The target is FliS, a bacterial chaperone for flagellar secretion. The site on FliS is a largely helical surface with an adjoining loop, and the binder is a 94-residue minibinder that meets it mainly through helices 1 and 3.

Target sequence: MYGENPYNSYKQNAVFMASKEQLLLMLVDGAVKYTKIARAAILDKNTQKAHRELVRVQDIFTELMVTLDQNAGQWAKDMYKVYDFVRYELSRANIRKDIQVIDNVLPVIEQIKDTWHEADKKSKEERSRYK

Starting binder sequence: MSRLERERALARVQIKMLVSYVEQEVEEAERERAKAIENGEDTEEAEERLRELREIAEIIARLQEKGSPEDFTPEDLATLKRLMILFLAAYLAR

Predicted complex (target, then binder):
Amino acid sequence: MYGENPYNSYKQNAVFMASKEQLLLMLVDGAVKYTKIARAAILDKNTQKAHRELVRVQDIFTELMVTLDQNAGQWAKDMYKVYDFVRYELSRANIRKDIQVIDNVLPVIEQIKDTWHEADKKSKEERSRYK
Amino acid sequence: MSRLERERALARVQIKMLVSYVEQEVEEAERERAKAIENGEDTEEAEERLRELREIAEIIARLQEKGSPEDFTPEDLATLKRLMILFLAAYLAR
């Protein structure tokens, strides 16, 4: 029967697209997105929404910390501390509903996101060059 | 207290992370070179890695000589970001 096997190839490609690197990038994208949503909610005096979104970002950083291989060396332990600091600042922002705390930490979250995206891009470029 | 001051504080931690990473990678590459010599094997891969790590260490040393990230130019911050990208790309490749 003509054309019956192409569907198996498509399914394999779809499953392959959900890599650990893609999940990491979704987490850091969400961290920036939900922090900005929480900031807007505080300006709107919607403390319930601000709380929900800031807890969500804290949970994202918990996941980043859990998946970080601290046995990779002292530098991984230092990165863990950076994530822990961000999580602590988000907790402070949530307790105080404090835009200033958010504005101090959001650039750090954005840099974490941007740097992971560029690292993933560079890692994939090196693999596609035959290695 | 400004957004720029927060970014410079992050730069201080990133330099510490890069120094620690380079020191660990040099030790590992030196161990691999020593093992290859002991086994009569080709050392070219380890020596190329050590050369790369030395170039990175020299860049980091120049940033550290400025004393503090408060004195970093935009070019210095871009250099630091590029080094962090290389470091994280290597981490992802493991």

All structures and binding outcomes described here come from computation, and none has been measured. Each mutant carries changes to the binder and is made from, and compared with, the running best, which is initially the starting design.

## Mutant 1: Q14R and R54K

Q14R in helix 1 and R54K in helix 2 are together predicted to be deleterious. In the starting design, Gln14 only grazes FliS Gln111, and Arg54 has no stable contact with the target. The mutant cannot be placed reliably on FliS, and such sparse contacts do not explain why.

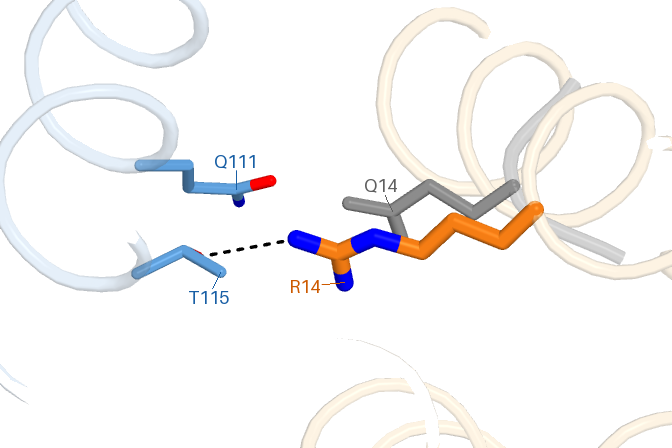
Q14R near FliS Gln111 and Thr115, with the old side chain in gray, the new one in orange and target residues in blue. The close-ups each come from a single predicted structure, whose polar contacts are dashed; some don't hold up in repeat predictions, and the text doesn't count them.

## Mutant 2: F87G

Predicted affinity falls with F87G in helix 3. The binder's Phe87 rests against FliS Trp75, and with glycine there the binding mode becomes uncertain. Glycine removes the aromatic ring and tends to destabilize helices, and either effect could contribute.

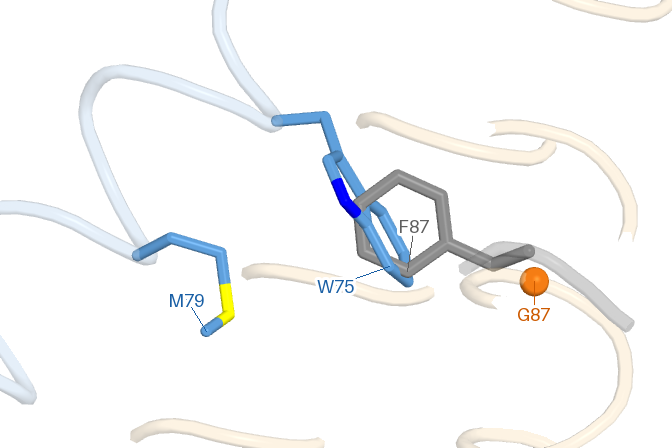
F87G beside FliS Trp75 and Met79.

## Mutant 3: Y21F and Q24R

Combining Y21F and Q24R in helix 1 lowers predicted affinity. Beforehand, Tyr21 lies against FliS Trp75 and Gln24 hydrogen-bonds to the backbone of FliS Ala72. The mutant yields no dependable complex. The longer, charged arginine may suit that backbone bond poorly, but its effect cannot be separated from the loss of the tyrosine hydroxyl.

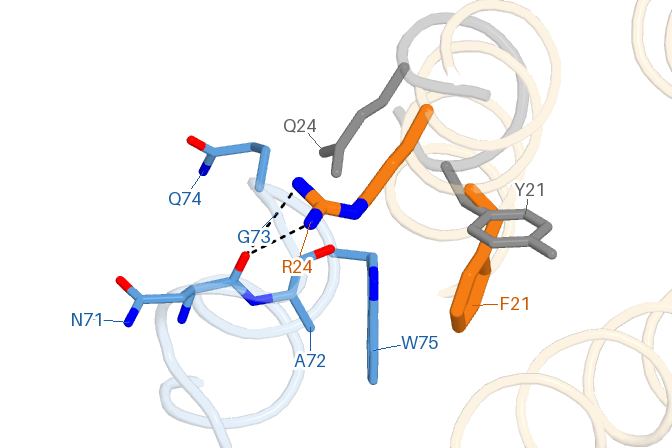
Y21F and Q24R with the FliS segment from Asn71 to Trp75.

## Mutant 4: L10F

L10F in helix 1 is predicted to be neutral and is not kept. Leu10 contacts FliS Val108 and Gln111, while phenylalanine also reaches the target's Val82 and Ile112. Elsewhere, binder Lys81 gains a salt bridge to FliS Glu118. There appears to be room for a larger nonpolar group, although the added contacts bring no computed advantage.

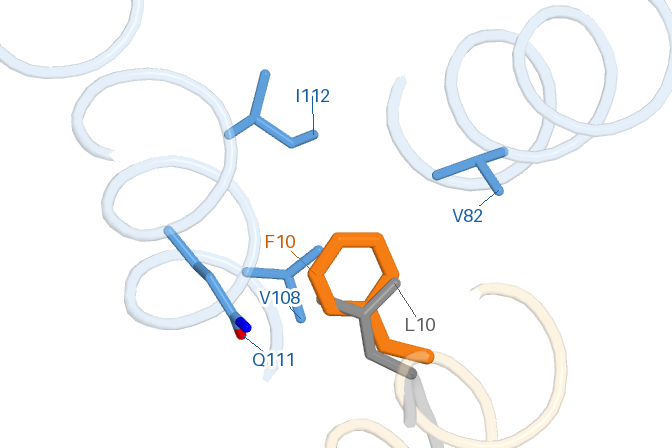
L10F among FliS Val82, Val108, Gln111 and Ile112.

## Mutant 5: Y21L and L88V

With Y21L in helix 1 and L88V in helix 3, predicted affinity falls. In the running best, Tyr21 touches FliS Trp75, and Leu88 sits against FliS Thr115 and Trp116. How the mutant would dock is unclear. Valine is shorter than leucine and less suited to a helix, which may matter, but neither change is tested alone.

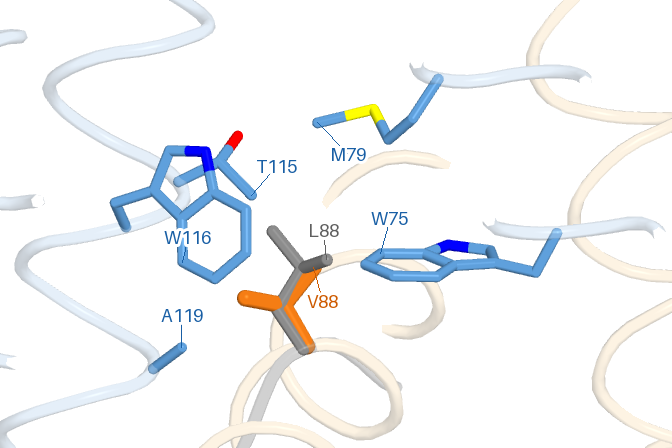
L88V near FliS Trp75, Met79, Thr115 and Trp116.

## Mutant 6: R6N

Predicted affinity rises sharply with R6N in helix 1, and this mutant becomes the running best. Arg6 simply leans on FliS Asn104, whereas Asn6 hydrogen-bonds to that residue's backbone and contacts FliS Phe85. The backbone of binder Met1 also bonds to FliS Asn104, and binder Leu10 and Val13 gain contacts with FliS Val82 and Asp78, respectively. Farther along, binder Ser20 and Tyr21 lose their packing against FliS Trp75. The short amide plausibly lets the start of the helix settle closer to the target.

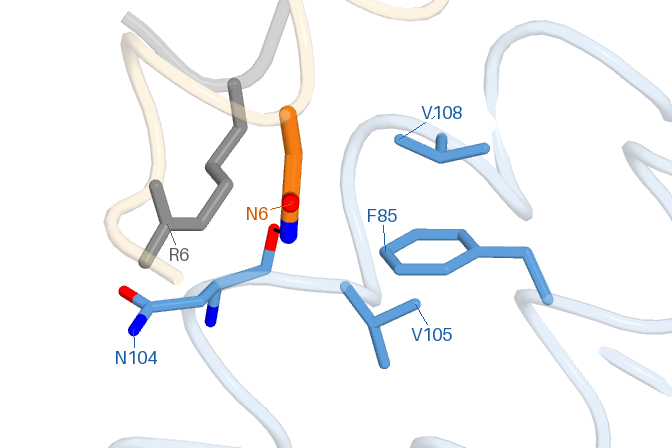
R6N near FliS Phe85, Asn104, Val105 and Val108.

## Mutant 7: Y91W

Y91W, near the end of helix 3, is predicted to be strongly deleterious. Tyr91 hydrogen-bonds to the backbone of FliS Asp69 and fits against the target's Asp69, Ala72, Trp75 and Trp116. Of these, Trp91 retains only the tryptophan contacts. The tyrosine hydroxyl probably anchors the binder to the target loop, and a new bond from binder Arg3 to the FliS Asp103 backbone does not compensate.

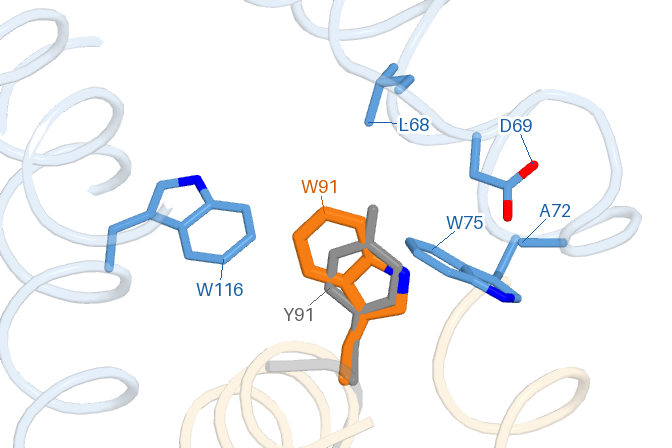
Y91W among FliS Asp69, Ala72, Trp75 and Trp116.

## Mutant 8: L92I

L92I in helix 3 causes a large fall in predicted affinity. Leu92 contacts FliS Trp116, Ala119 and Asp120, and its backbone hydrogen-bonds to FliS Arg127. Isoleucine keeps the packing and adds FliS Glu21 and Ser123, but the hydrogen bond disappears, and binder Tyr91 no longer rests on FliS Asp69 and Ala72. Branching next to the backbone may shift this end of the helix.

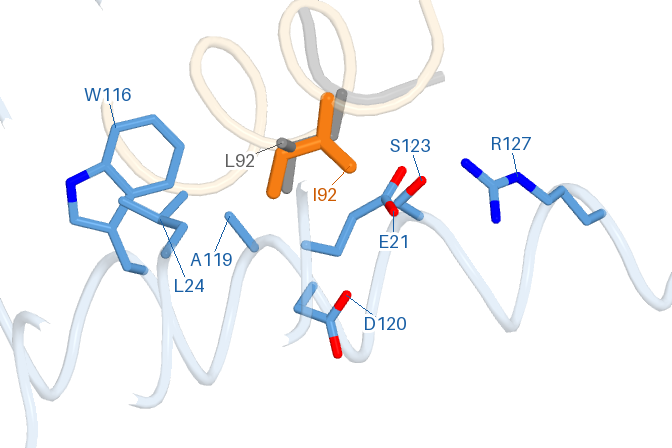
L92I near FliS Trp116, Ala119, Asp120 and Arg127.

## Mutant 9: L10H

The helix 1 change L10H is predicted to be deleterious. Histidine preserves the leucine's contacts with FliS Val82 and Gln111, adds FliS Val108, and hydrogen-bonds to the same glutamine. The contacts alone do not explain the result, although burying a polar ring between valines may cost more than the bond returns.

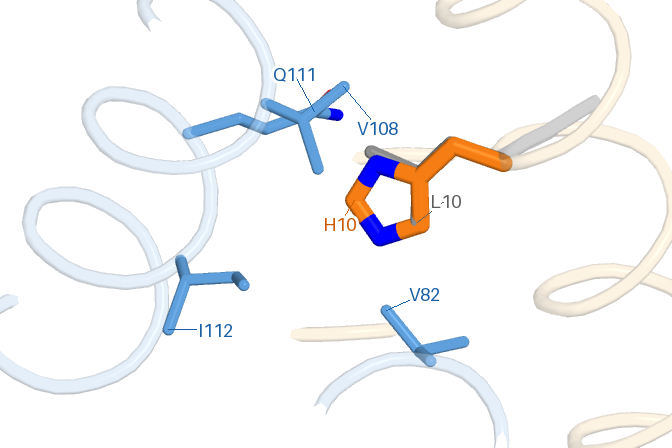
L10H among FliS Val82, Val108, Gln111 and Ile112.

## Mutant 10: Y21M

Y21M in helix 1 is predicted to be beneficial and joins R6N in the running best. Tyr21 has had no stable target contact since R6N, whereas Met21 reaches FliS Trp75. Nearby, binder Leu88 gains contacts with FliS Trp75 and Met79, while binder Phe87 leaves that tryptophan. The flexible, nonpolar methionine probably adapts to the indole ring more easily than a rigid tyrosine does.

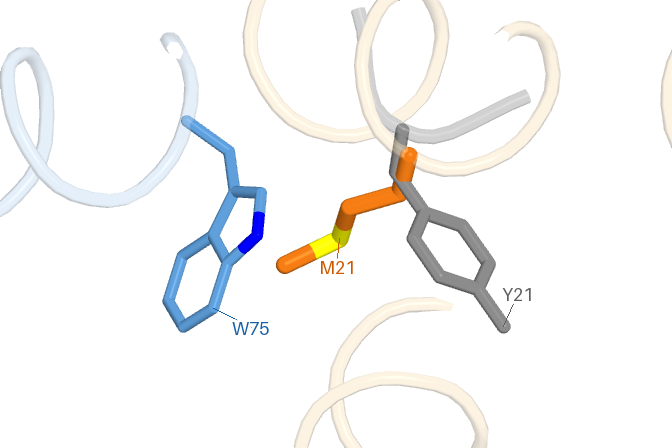
Y21M beside FliS Trp75.

## Mutant 11: M17P and M21L

Predicted affinity falls steeply when M17P and M21L are made together in helix 1. Both methionines contact FliS Trp75, and Met17 also touches FliS Asp78 and Met79. No trustworthy bound arrangement emerges for the mutant. A proline within the helix is likely to break its backbone hydrogen bonding, though the leucine may share responsibility.

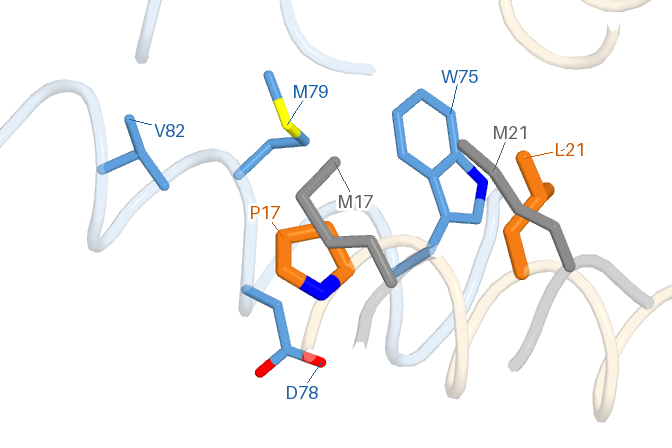
M17P and M21L near FliS Trp75, Asp78, Met79 and Val82.

## Mutant 12: A93L

A93L, at the end of helix 3, leaves predicted affinity essentially unchanged and is not carried forward. Ala93 brushes FliS Ser123 and Arg127, while leucine makes fuller contact with both and with FliS Glu126. These polar residues probably offer little reward for extra nonpolar surface.

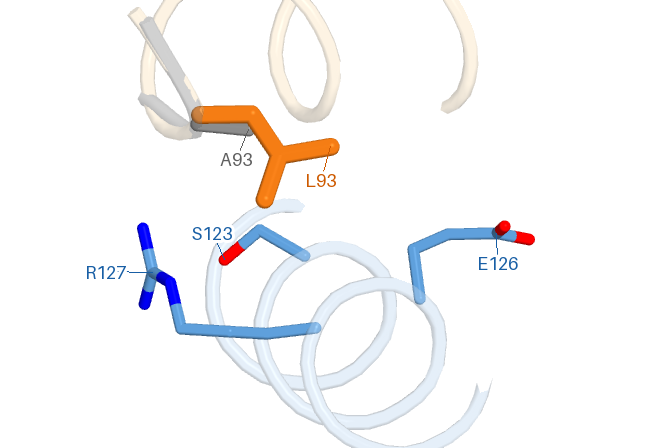
A93L beside FliS Ser123, Glu126 and Arg127.

## Mutant 13: L88F

L88F in helix 3 lowers predicted affinity. Leu88 nestles among FliS Trp75, Met79 and Trp116. Phenylalanine keeps both tryptophans but exchanges the target's Met79 for Thr115, suggesting that a larger, flat ring fits this hydrophobic cluster less well than leucine.

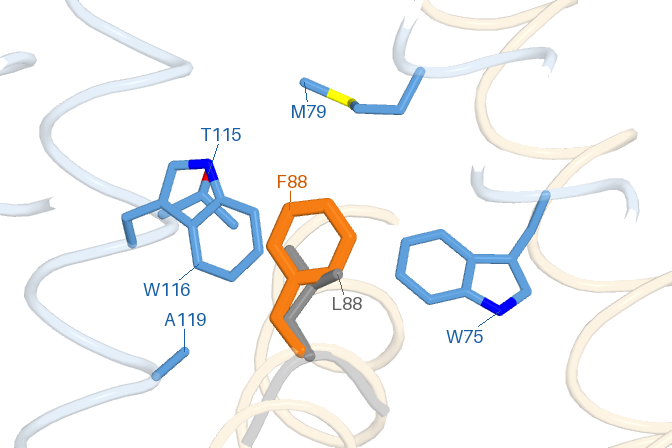
L88F among FliS Trp75, Met79, Thr115 and Trp116.

## Mutant 14: Y91R

Y91R in helix 3 is predicted to be highly deleterious. Tyr91 combines a hydrogen bond to the FliS Asp69 backbone with packing that includes FliS Trp75 and Trp116, and the arginine mutant cannot be docked with confidence. Together with Y91W, this suggests that the site favors both the ring size and the hydroxyl of tyrosine.

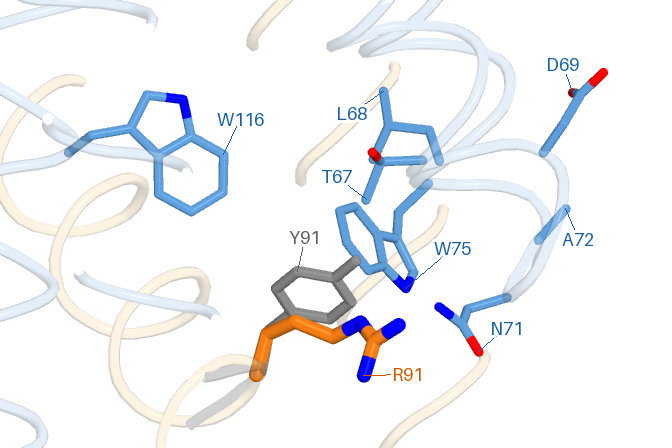
Y91R near FliS Asp69, Ala72, Trp75 and Trp116.

## Mutant 15: L10Q and R94P

Pairing L10Q in helix 1 with R94P at the C-terminus brings a large fall in predicted affinity. In the running best, Leu10 contacts FliS Val82 and Gln111, and Arg94 forms a salt bridge with FliS Asp69. The mutant's position on the target is unresolved. Glutamine makes a nonpolar position polar and proline cannot form the salt bridge, so either or both could be responsible.

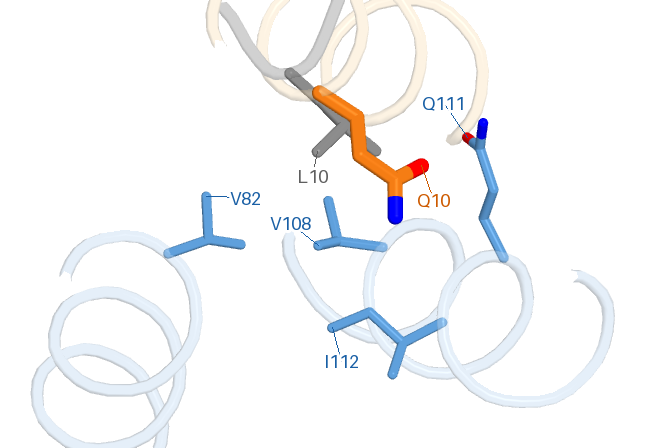
L10Q, laid onto the earlier design's pose, near FliS Val82, Val108, Gln111 and Ile112.

## Mutant 16: N6R

N6R restores the original residue in helix 1, and predicted affinity falls sharply. Asn6 contacts FliS Phe85 and bonds to the FliS Asn104 backbone, whereas arginine only skims FliS Pro107. The backbone of binder Arg3 also loses its bond to FliS Asn104. This supports the inference that a compact amide helps seat the start of the helix.

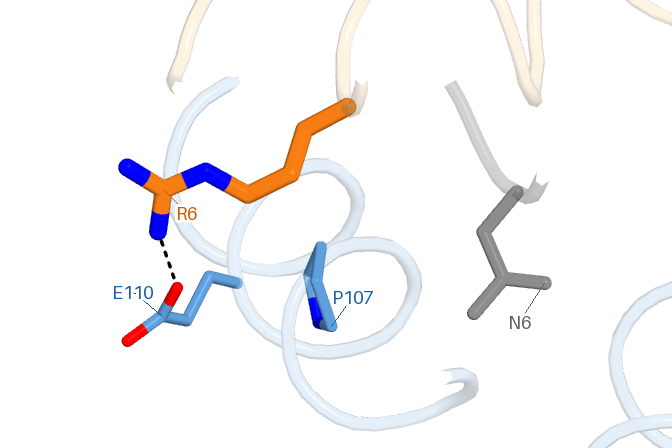
N6R near FliS Pro107 and Glu110, with the old binder laid onto the new pose.

## Mutant 17: E7L and S20D

E7L and S20D, both in helix 1, are together predicted to be beneficial, and both enter the running best. Glu7 has no lasting target contact, while Leu7 rests on FliS Pro107. Ser20 hardly reaches FliS Gln74 and Trp75, while Asp20 lies against both and hydrogen-bonds to their backbone. Leucine suits the nonpolar proline ring, and a carboxylate readily accepts bonds from backbone amides, but the gain cannot be assigned to either change alone.

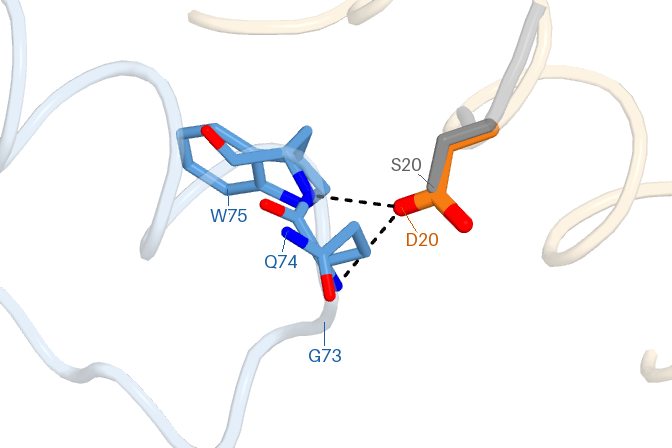
S20D beside FliS Gly73, Gln74 and Trp75.

## Mutant 18: L92W

With L92W in helix 3, predicted affinity falls a long way. Leu92 now contacts FliS Glu21, Trp116, Ala119 and Asp120. Tryptophan extends to FliS Leu24 and Leu25 but gives up the target's Ala119 and the backbone bond to FliS Arg127. Binder Tyr91 also loses its hydrogen bond to FliS Asp69 and its packing against that residue and FliS Trp116. As with L92I, a different shape here appears to dislodge the neighboring tyrosine.

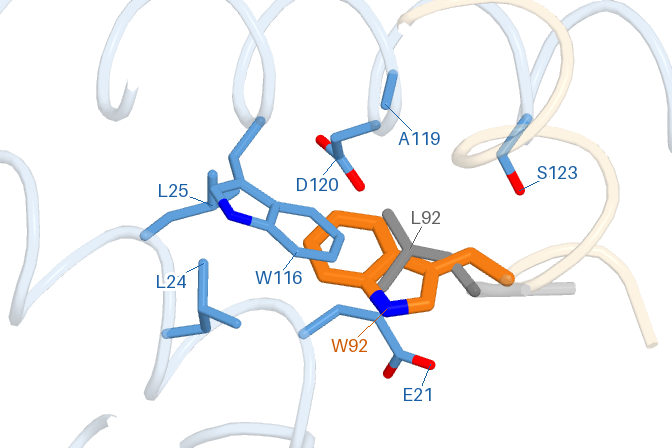
L92W among FliS Glu21, Leu24, Leu25, Trp116 and Asp120.

## The final design and what FliS favors

The best design overall is mutant 17, which carries R6N, E7L, S20D and Y21M. Its predicted affinity is far above that of the starting design, and its interface is modelled with confidence.

Final binder sequence: MSRLENLRALARVQIKMLVDMVEQEVEEAERERAKAIENGEDTEEAEERLRELREIAEIIARLQEKGSPEDFTPEDLATLKRLMILFLAAYLAR

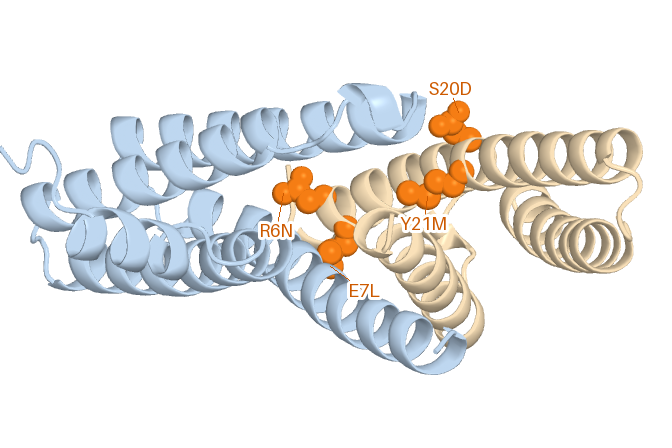
The final complex, with FliS in pale blue, the binder in pale orange and the side chains that differ from the start as orange spheres.

Along binder helix 1, the predictions favor asparagine over arginine at position 6, where it bonds to the FliS Asn104 backbone, and a nonpolar leucine or phenylalanine at position 10. Methionines at 17 and 21 cover FliS Trp75. Leu7 and Asp20 are favored as a pair, meeting FliS Pro107 and the backbone of FliS Gln74 and Trp75, respectively. The final model also retains a salt bridge from Lys16 to FliS Asp78 and a hydrogen bond from Gln24 to the FliS Ala72 backbone.

On binder helix 3, the predictions favor leucine at 88, tyrosine at 91 and leucine at 92, all gathered around FliS Trp116, with the tyrosine also bonded to the target loop at Asp69. They disfavor phenylalanine at 88, tryptophan or arginine at 91, isoleucine or tryptophan at 92, glycine at 87 and histidine at 10. Proline within helix 1 is probably also best avoided, although it appears only alongside another change. Added contacts alone do not reliably raise predicted affinity: this target appears to favor nonpolar side chains of fitting shape, combined with polar groups that reach its backbone.